The starting design was a 63-residue minibinder modelled against BigA, a surface-exposed virulence protein from Salmonella enterica. The target sequence may represent just one domain.

Target: MGGHVVLARVNNGGSLILGDDSVVDVNVSYIPTGYYTYNALLMADGEGTSIENKGDITSHGVYSVIRADNGAEVSNSGDIFVYATSSNSSEDRAAITRASGEGSAVHNKAGGDITLISDQTPQGSGGI

Starting binder: GIRIVEIPIDENVTIIVIAKRDVDVEEERDPERGKVRLKITVVDENGEIVTHRLFLEVPPPPQ

Co-folded model of the target and the binder:
Amino acid sequence: MGGHVVLARVNNGGSLILGDDSVVDVNVSYIPTGYYTYNALLMADGEGTSIENKGDITSHGVYSVIRADNGAEVSNSGDIFVYATSSNSSEDRAAITRASGEGSAVHNKAGGDITLISDQTPQGSGGI
Amino acid sequence: GIRIVEIPIDENVTIIVIAKRDVDVEEERDPERGKVRLKITVVDENGEIVTHRLFLEVPPPPQ
């Protein structure tokens, strides 16, 4: 019945640091067709744009955590845990990190841990 | 239905909360240091309260 997403968008040369005490705990059991679908929890778009995550992110249901588009950079030095919790295999093909477009980058820096945990259903799967 | 709360941090940085129930946001800003603290409280699908704490820094653009 319920569910929630907390996400960050940075554009047009902006910069954002999620500090090391930050805690994000996302749980999405249902997203209706036709509502907003965001490309990632941390989305940086455009040349000169950056996000650095130093905090802890736990996600149930949202696989796309870090995305850099169109010359942006996203770095992680915090802990990211993604739980593969879908009974529908088509939703399990998302990647935790993505870089798209010329000059875009995603870096997992020293101290950064990205963990994908399969739940106990046979359809839960994904990639880092 | 769905509630969307947009929290503008600055002109290029936005925190977005999407939830099926009420969203409570408490914020503390230190614009001199470029720091923002957010406490975001939502009710999960089991009716339990979930709290997200964000300690944000927005460095000034290079000149």

All structures and binding effects here were computed, with nothing measured experimentally.

The binder sat strand to strand with the target. Its second strand and flanking loops, N12 to K20, made backbone hydrogen bonds along target G3 to N11, while its fifth strand paired with target I17, G19 and V23. Binder V13, I15, V17 and L56 lay against a hydrophobic patch of target V6, A8, V10, L16 and L18. Binder V42, V50 and H52 gathered around target H4, and binder I2 reached target P32 and Y35. Each step was compared with the best design so far, which I'll call the reference.

With V50→N and F55→N, the first step, the binder was predicted to bind about as tightly as before. N50 touched target H4 as the valine had. N55 kept the backbone bonds to target G19 and S22 and added hydrogen bonds to D21. These polar contacts brought no net benefit, perhaps because water could satisfy the same groups, and the starting design remained the reference.

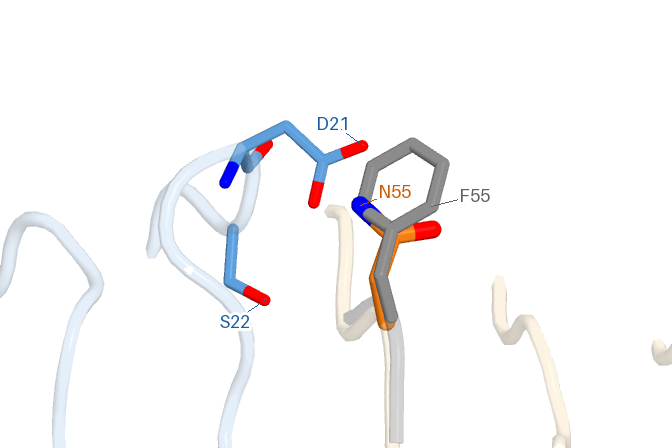
F55→N near target D21 and S22, with the old side chain in gray, the new one in orange and target residues in blue. Only one of the repeated predictions is pictured each time, with dashes for its possible hydrogen bonds; some don't hold up in repeat predictions, and the text doesn't count them.

H52→I, in the fifth strand, favored binding in the prediction. The histidine had hydrogen-bonded to target H4 and the backbone of D25. Isoleucine gave up those bonds but still rested on V6 and D25, and binder A19 came against H4. A branched, nonpolar side chain probably suited both the strand and the neighboring target valine better. This became the reference.

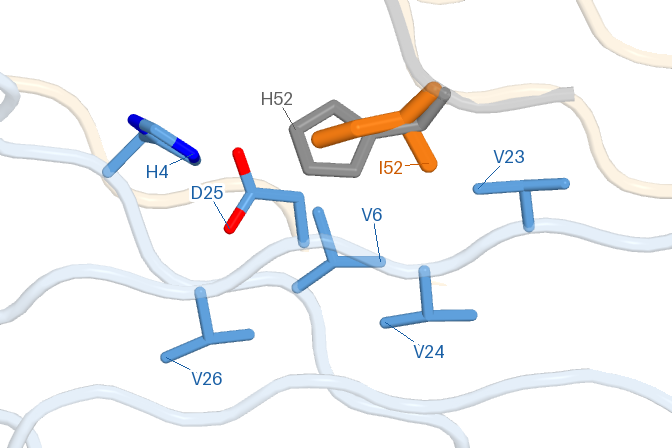
H52→I with target H4, V6 and V23 through V26.

Swapped into that reference, V42→N impaired predicted binding. This fourth-strand residue still touched target H4, but binder K20 lost its backbone bond to G3, and I2 came away from P32 and Y35. The polar amide may have unsettled the packing around H4, with effects reaching the end of the strand pairing. The change was dropped.

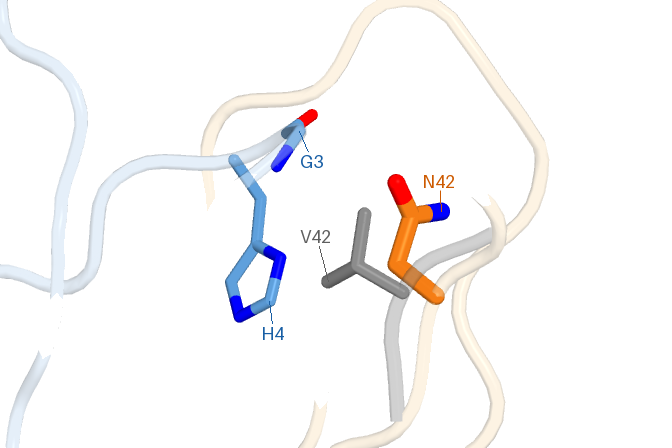
V42→N beside target G3 and H4.

Binding-wise, the variant carrying I16→A and V58→E was computed to be weaker, and was set aside. A16 kept the backbone bond to target L7 but no longer lay against its side chain. Binder V58 had only grazed target S15 and L16, and glutamate made no lasting contact. Lost hydrophobic cover was a plausible cause, though the effects of the changes could not be separated.

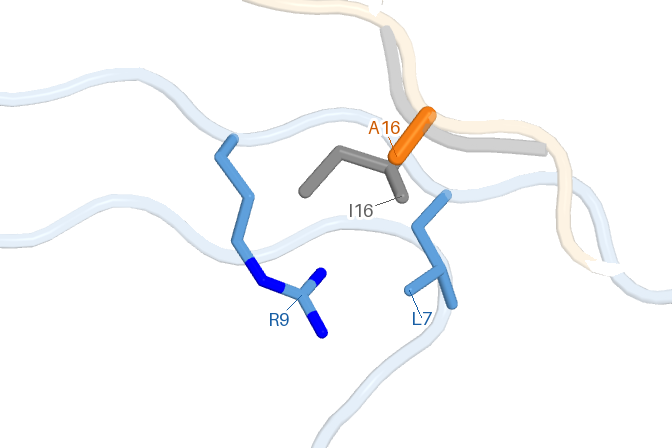
I16→A with target L7 and R9.

With V50→A and L56→N, the modelled binder held the target far less tightly. A50 kept target H4 but lost D25. L56 had nestled against target L16 and L18, whereas asparagine lost L18 and hydrogen-bonded to the backbone of I17. I suspect the amide among leucines, since position 50 had tolerated asparagine earlier, but the alanine may have contributed. Neither was kept.

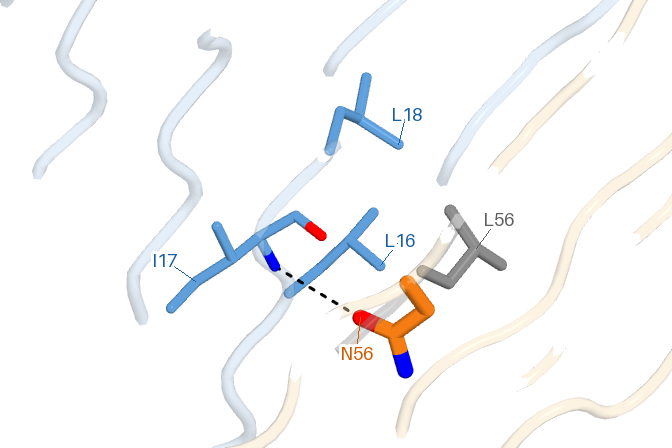
L56→N with target L16, I17 and L18.

V17→K together with P59→Y strongly disfavored predicted binding. K17 still lay on target V6, which put a charged residue against a nonpolar surface. Y59 stayed on target S15 and added a backbone bond that proline cannot donate. Elsewhere, binder A19 lost H4 and I2 lost Y35. The lysine looked the likelier problem, although it was never tried alone, and both were discarded.

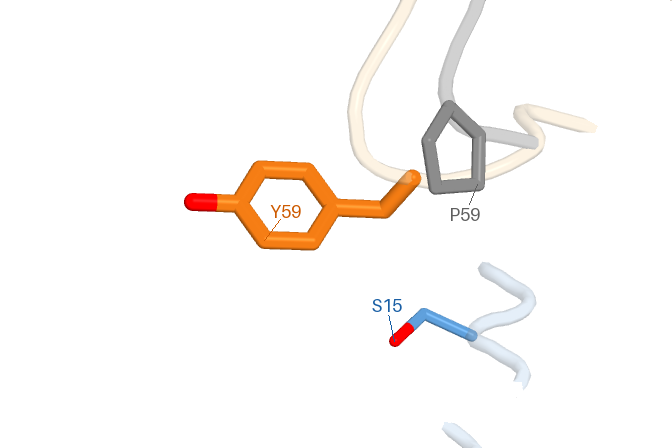
P59→Y next to target S15.

Introduced together, F55→A and P59→E boosted computed binding. A55 kept the backbone bonds to target G19 and S22 but no longer covered D21, which now formed a salt bridge with binder R37. E59, in the loop after the fifth strand, only brushed target S15, and binder I16 lost its side-chain contact with L7. The salt bridge was a tempting explanation, but this step could not assign credit. Both changes went into the new reference.

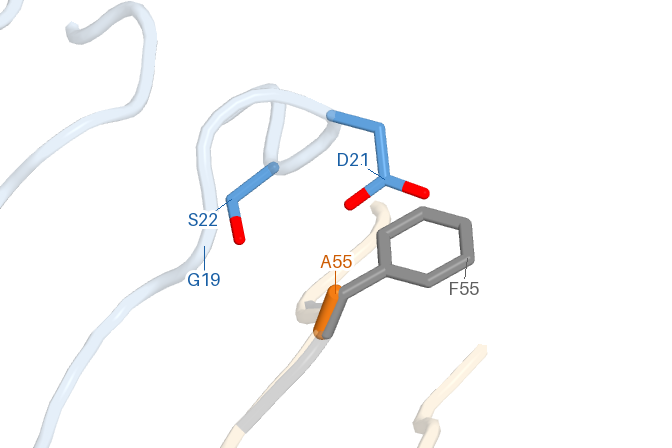
F55→A with target G19, D21 and S22.

The K20→D variant came out essentially unchanged in predicted binding and was not adopted. Like lysine, aspartate made the backbone bond to target G3 and touched Y30. It added contact with G2 and another hydrogen bond to the G3 backbone, while binder V42 lost H4 and I52 lost D25. Charge seemed to matter little at this loop position.

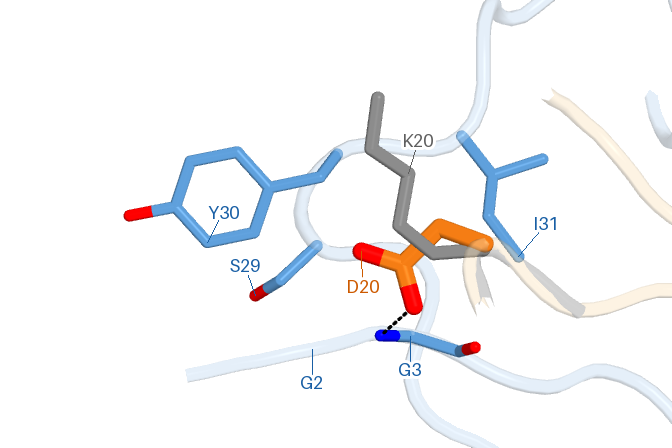
K20→D with target G2, G3, S29, Y30 and I31.

With K20→D again, now alongside E28→D, the binder was expected to bind just as tightly as the reference. D20 repeated its contacts with target G2, G3 and Y30. Binder position 28, in the third strand, had no stable target contact with either acid, so shortening it had little to act on. The reference stayed.

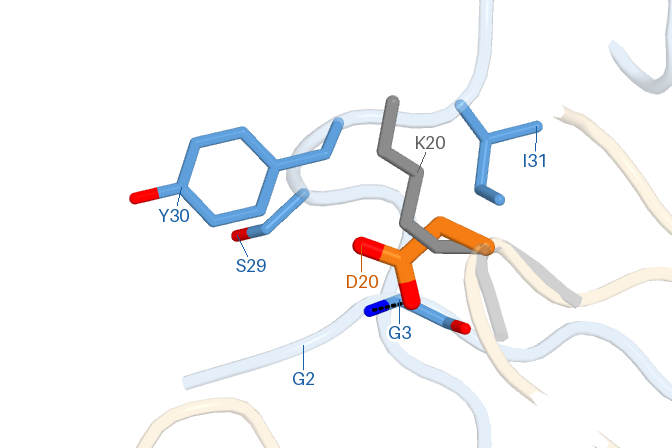
K20→D, from the variant also carrying E28→D, with target G2, G3, S29, Y30 and I31.

R53→E, in the fifth strand, had a neutral influence on modelled binding. Arginine and glutamate both made the backbone bond to target V23, and neither side chain had a steady contact. That would explain why reversing the charge was tolerated. R53 was retained.

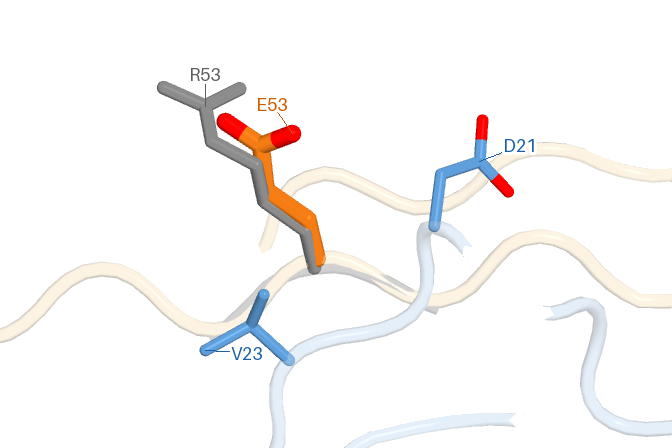
R53→E near target D21 and V23.

Swapped into the reference, I52→R and R53→N weakened predicted binding. R52 formed a salt bridge with target D25 and touched V23, but left V6, as did binder V17. Binder I2 also lost I31 and Y35. N53 kept the backbone bond to V23. Since position 53 had just accepted glutamate, the likelier reading was that the salt bridge did not repay the lost cover on V6. Neither change survived.

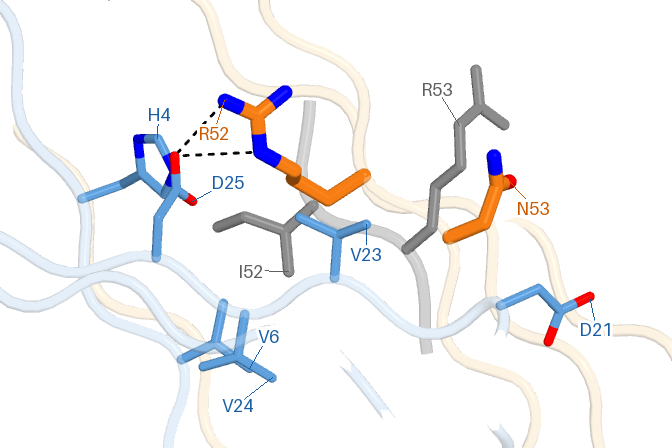
I52→R and R53→N with target H4, V6, D21, V23, V24 and D25.

For K20→H, the binding prediction was unchanged. Histidine kept the G3 backbone bond, spread over target M1, G2, Y30 and I31, and hydrogen-bonded to the Y30 backbone. Meanwhile, binder I2 lost I31 and I52 lost D25. As with aspartate, extra contacts at this end of the interface brought no net gain, and lysine stayed.

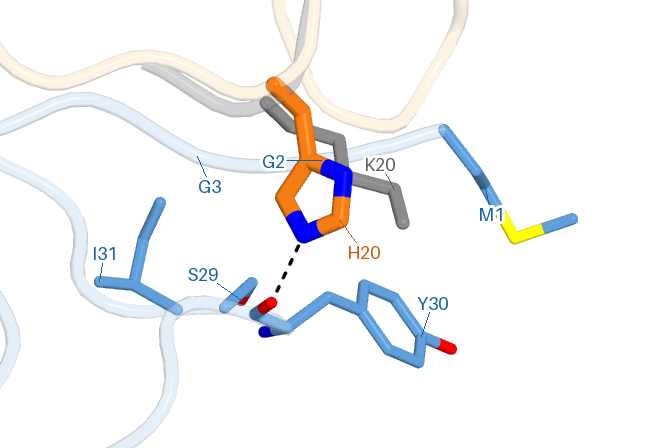
K20→H with target M1, G2, G3, S29, Y30 and I31.

With T14→I and R21→G, the binder was computed to hold on about equally well. I14 kept the backbone bond to target R9 and also leaned on that residue, while binder position 21 had no steady contact before or after. Losses elsewhere, including binder V17 on target V6, may have offset the added packing. The pair was not carried forward.

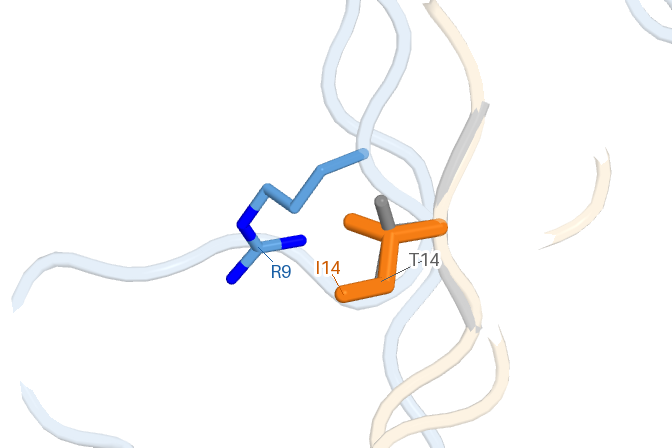
T14→I beside target R9.

E57→G, in the fifth strand, disfavored binding in the model and was rejected. The backbone bond to target I17 remained, and the contacts did not explain the drop. Glycine is flexible and a poor strand former, so it may have made the paired conformation more costly to hold.

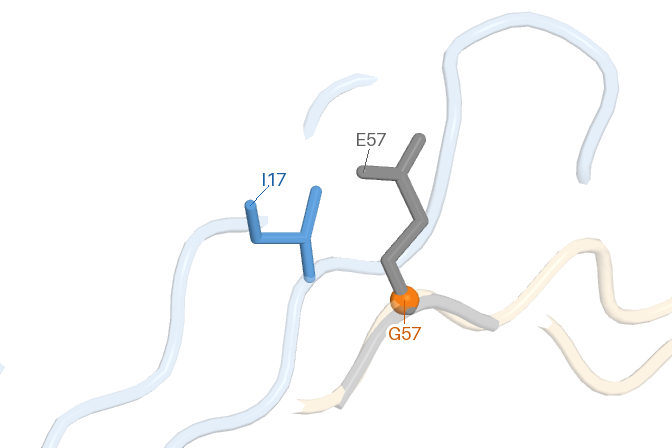
E57→G opposite target I17.

Put into the reference, L54→R severely impaired predicted binding. The leucine had only lightly touched target V6, L18, S22 and V24. Arginine pressed against V6, L18 and V24, and binder I52 lost D25. The closer contact probably came at the price of burying a charge among hydrophobic residues with no acid to pair with. Leucine stayed.

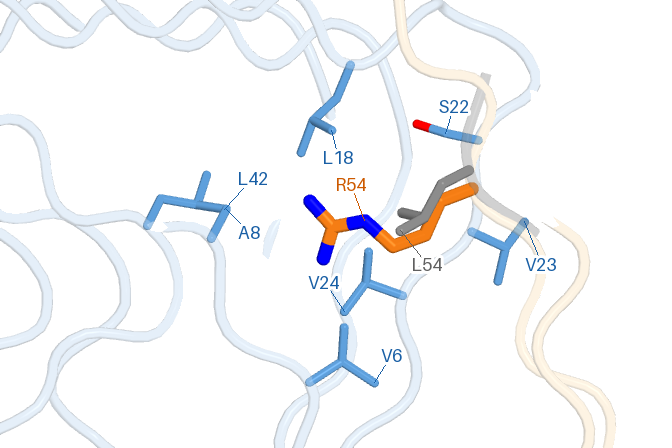
L54→R with target V6, A8, L18, S22, V23, V24 and L42.

The E57→M variant was level with the reference in predicted binding and did not replace it. Methionine kept the backbone bond to target I17, and binder R21 and D44 picked up contacts with target M1 and G2. Taken with the glycine result, this suggested that position 57 benefited from a side chain supporting the strand, but did not need a charge.

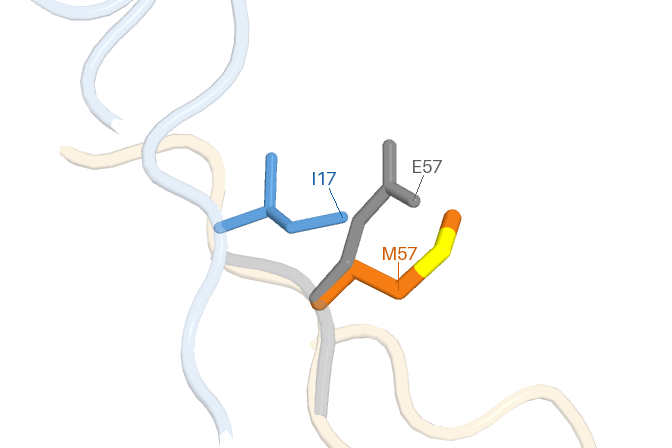
E57→M opposite target I17.

With A55→F, restoring the original residue, the binder was predicted to bind about as tightly, so alanine stayed. The ring returned to target D21, the salt bridge from binder R37 disappeared, and the backbone bonds to G19 and S22 held. Neither the alanine nor that salt bridge therefore seemed essential. This pointed indirectly to P59→E as the source of the earlier gain, though its faint contact with S15 did not explain why.

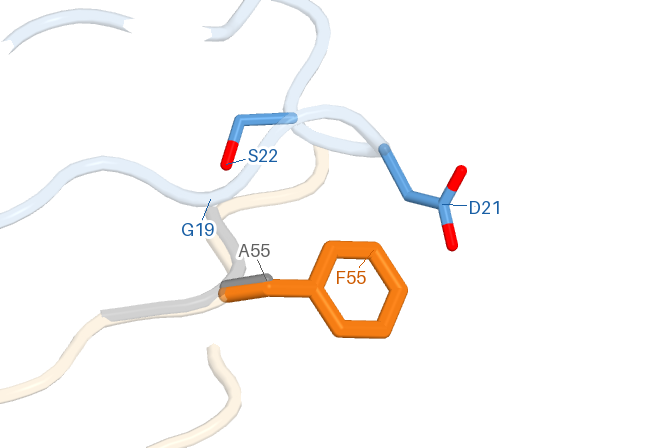
A55→F with target G19, D21 and S22.

The best design overall carried H52→I, F55→A and P59→E. It was predicted to bind better than the start, with a confidently modelled interface.

Final binder: GIRIVEIPIDENVTIIVIAKRDVDVEEERDPERGKVRLKITVVDENGEIVTIRLALEVEPPPQ

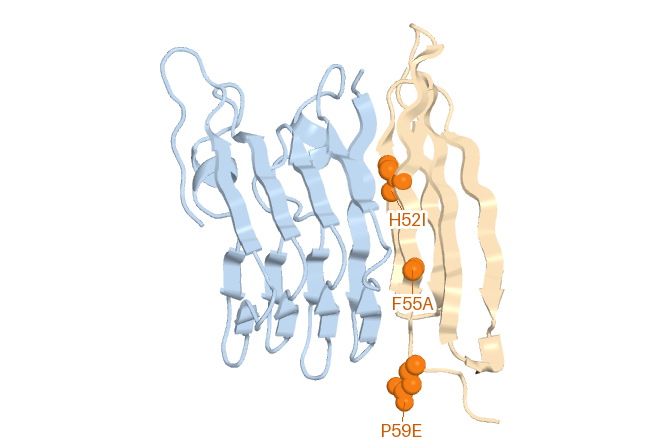
The whole final complex, with the target in pale blue, the binder in pale orange and side chains differing from the start as orange spheres.

For this target, the predictions favored a binder that paired with both strand edges, using binder positions 12, 14, 16, 18 and 20 along target G3 to N11, and positions 53, 55 and 57 along V23, G19 and I17. Side chains at 20, 53, 55 and 57 could vary considerably, apart from glycine at 57.

The preferred packing was aliphatic: binder I52 on target V6, V42 against H4, and L54 beside V6, L18 and V24. Keeping I16, V17 and L56 also looked wise, though that evidence came from paired changes, and V13 and I15 covered the same patch as V17 and L56 but went untested. Glutamate at 59 was favored only indirectly. The predictions argued against putting charges or amides into the hydrophobic patch, and against trading its nonpolar cover for an extra hydrogen bond or salt bridge.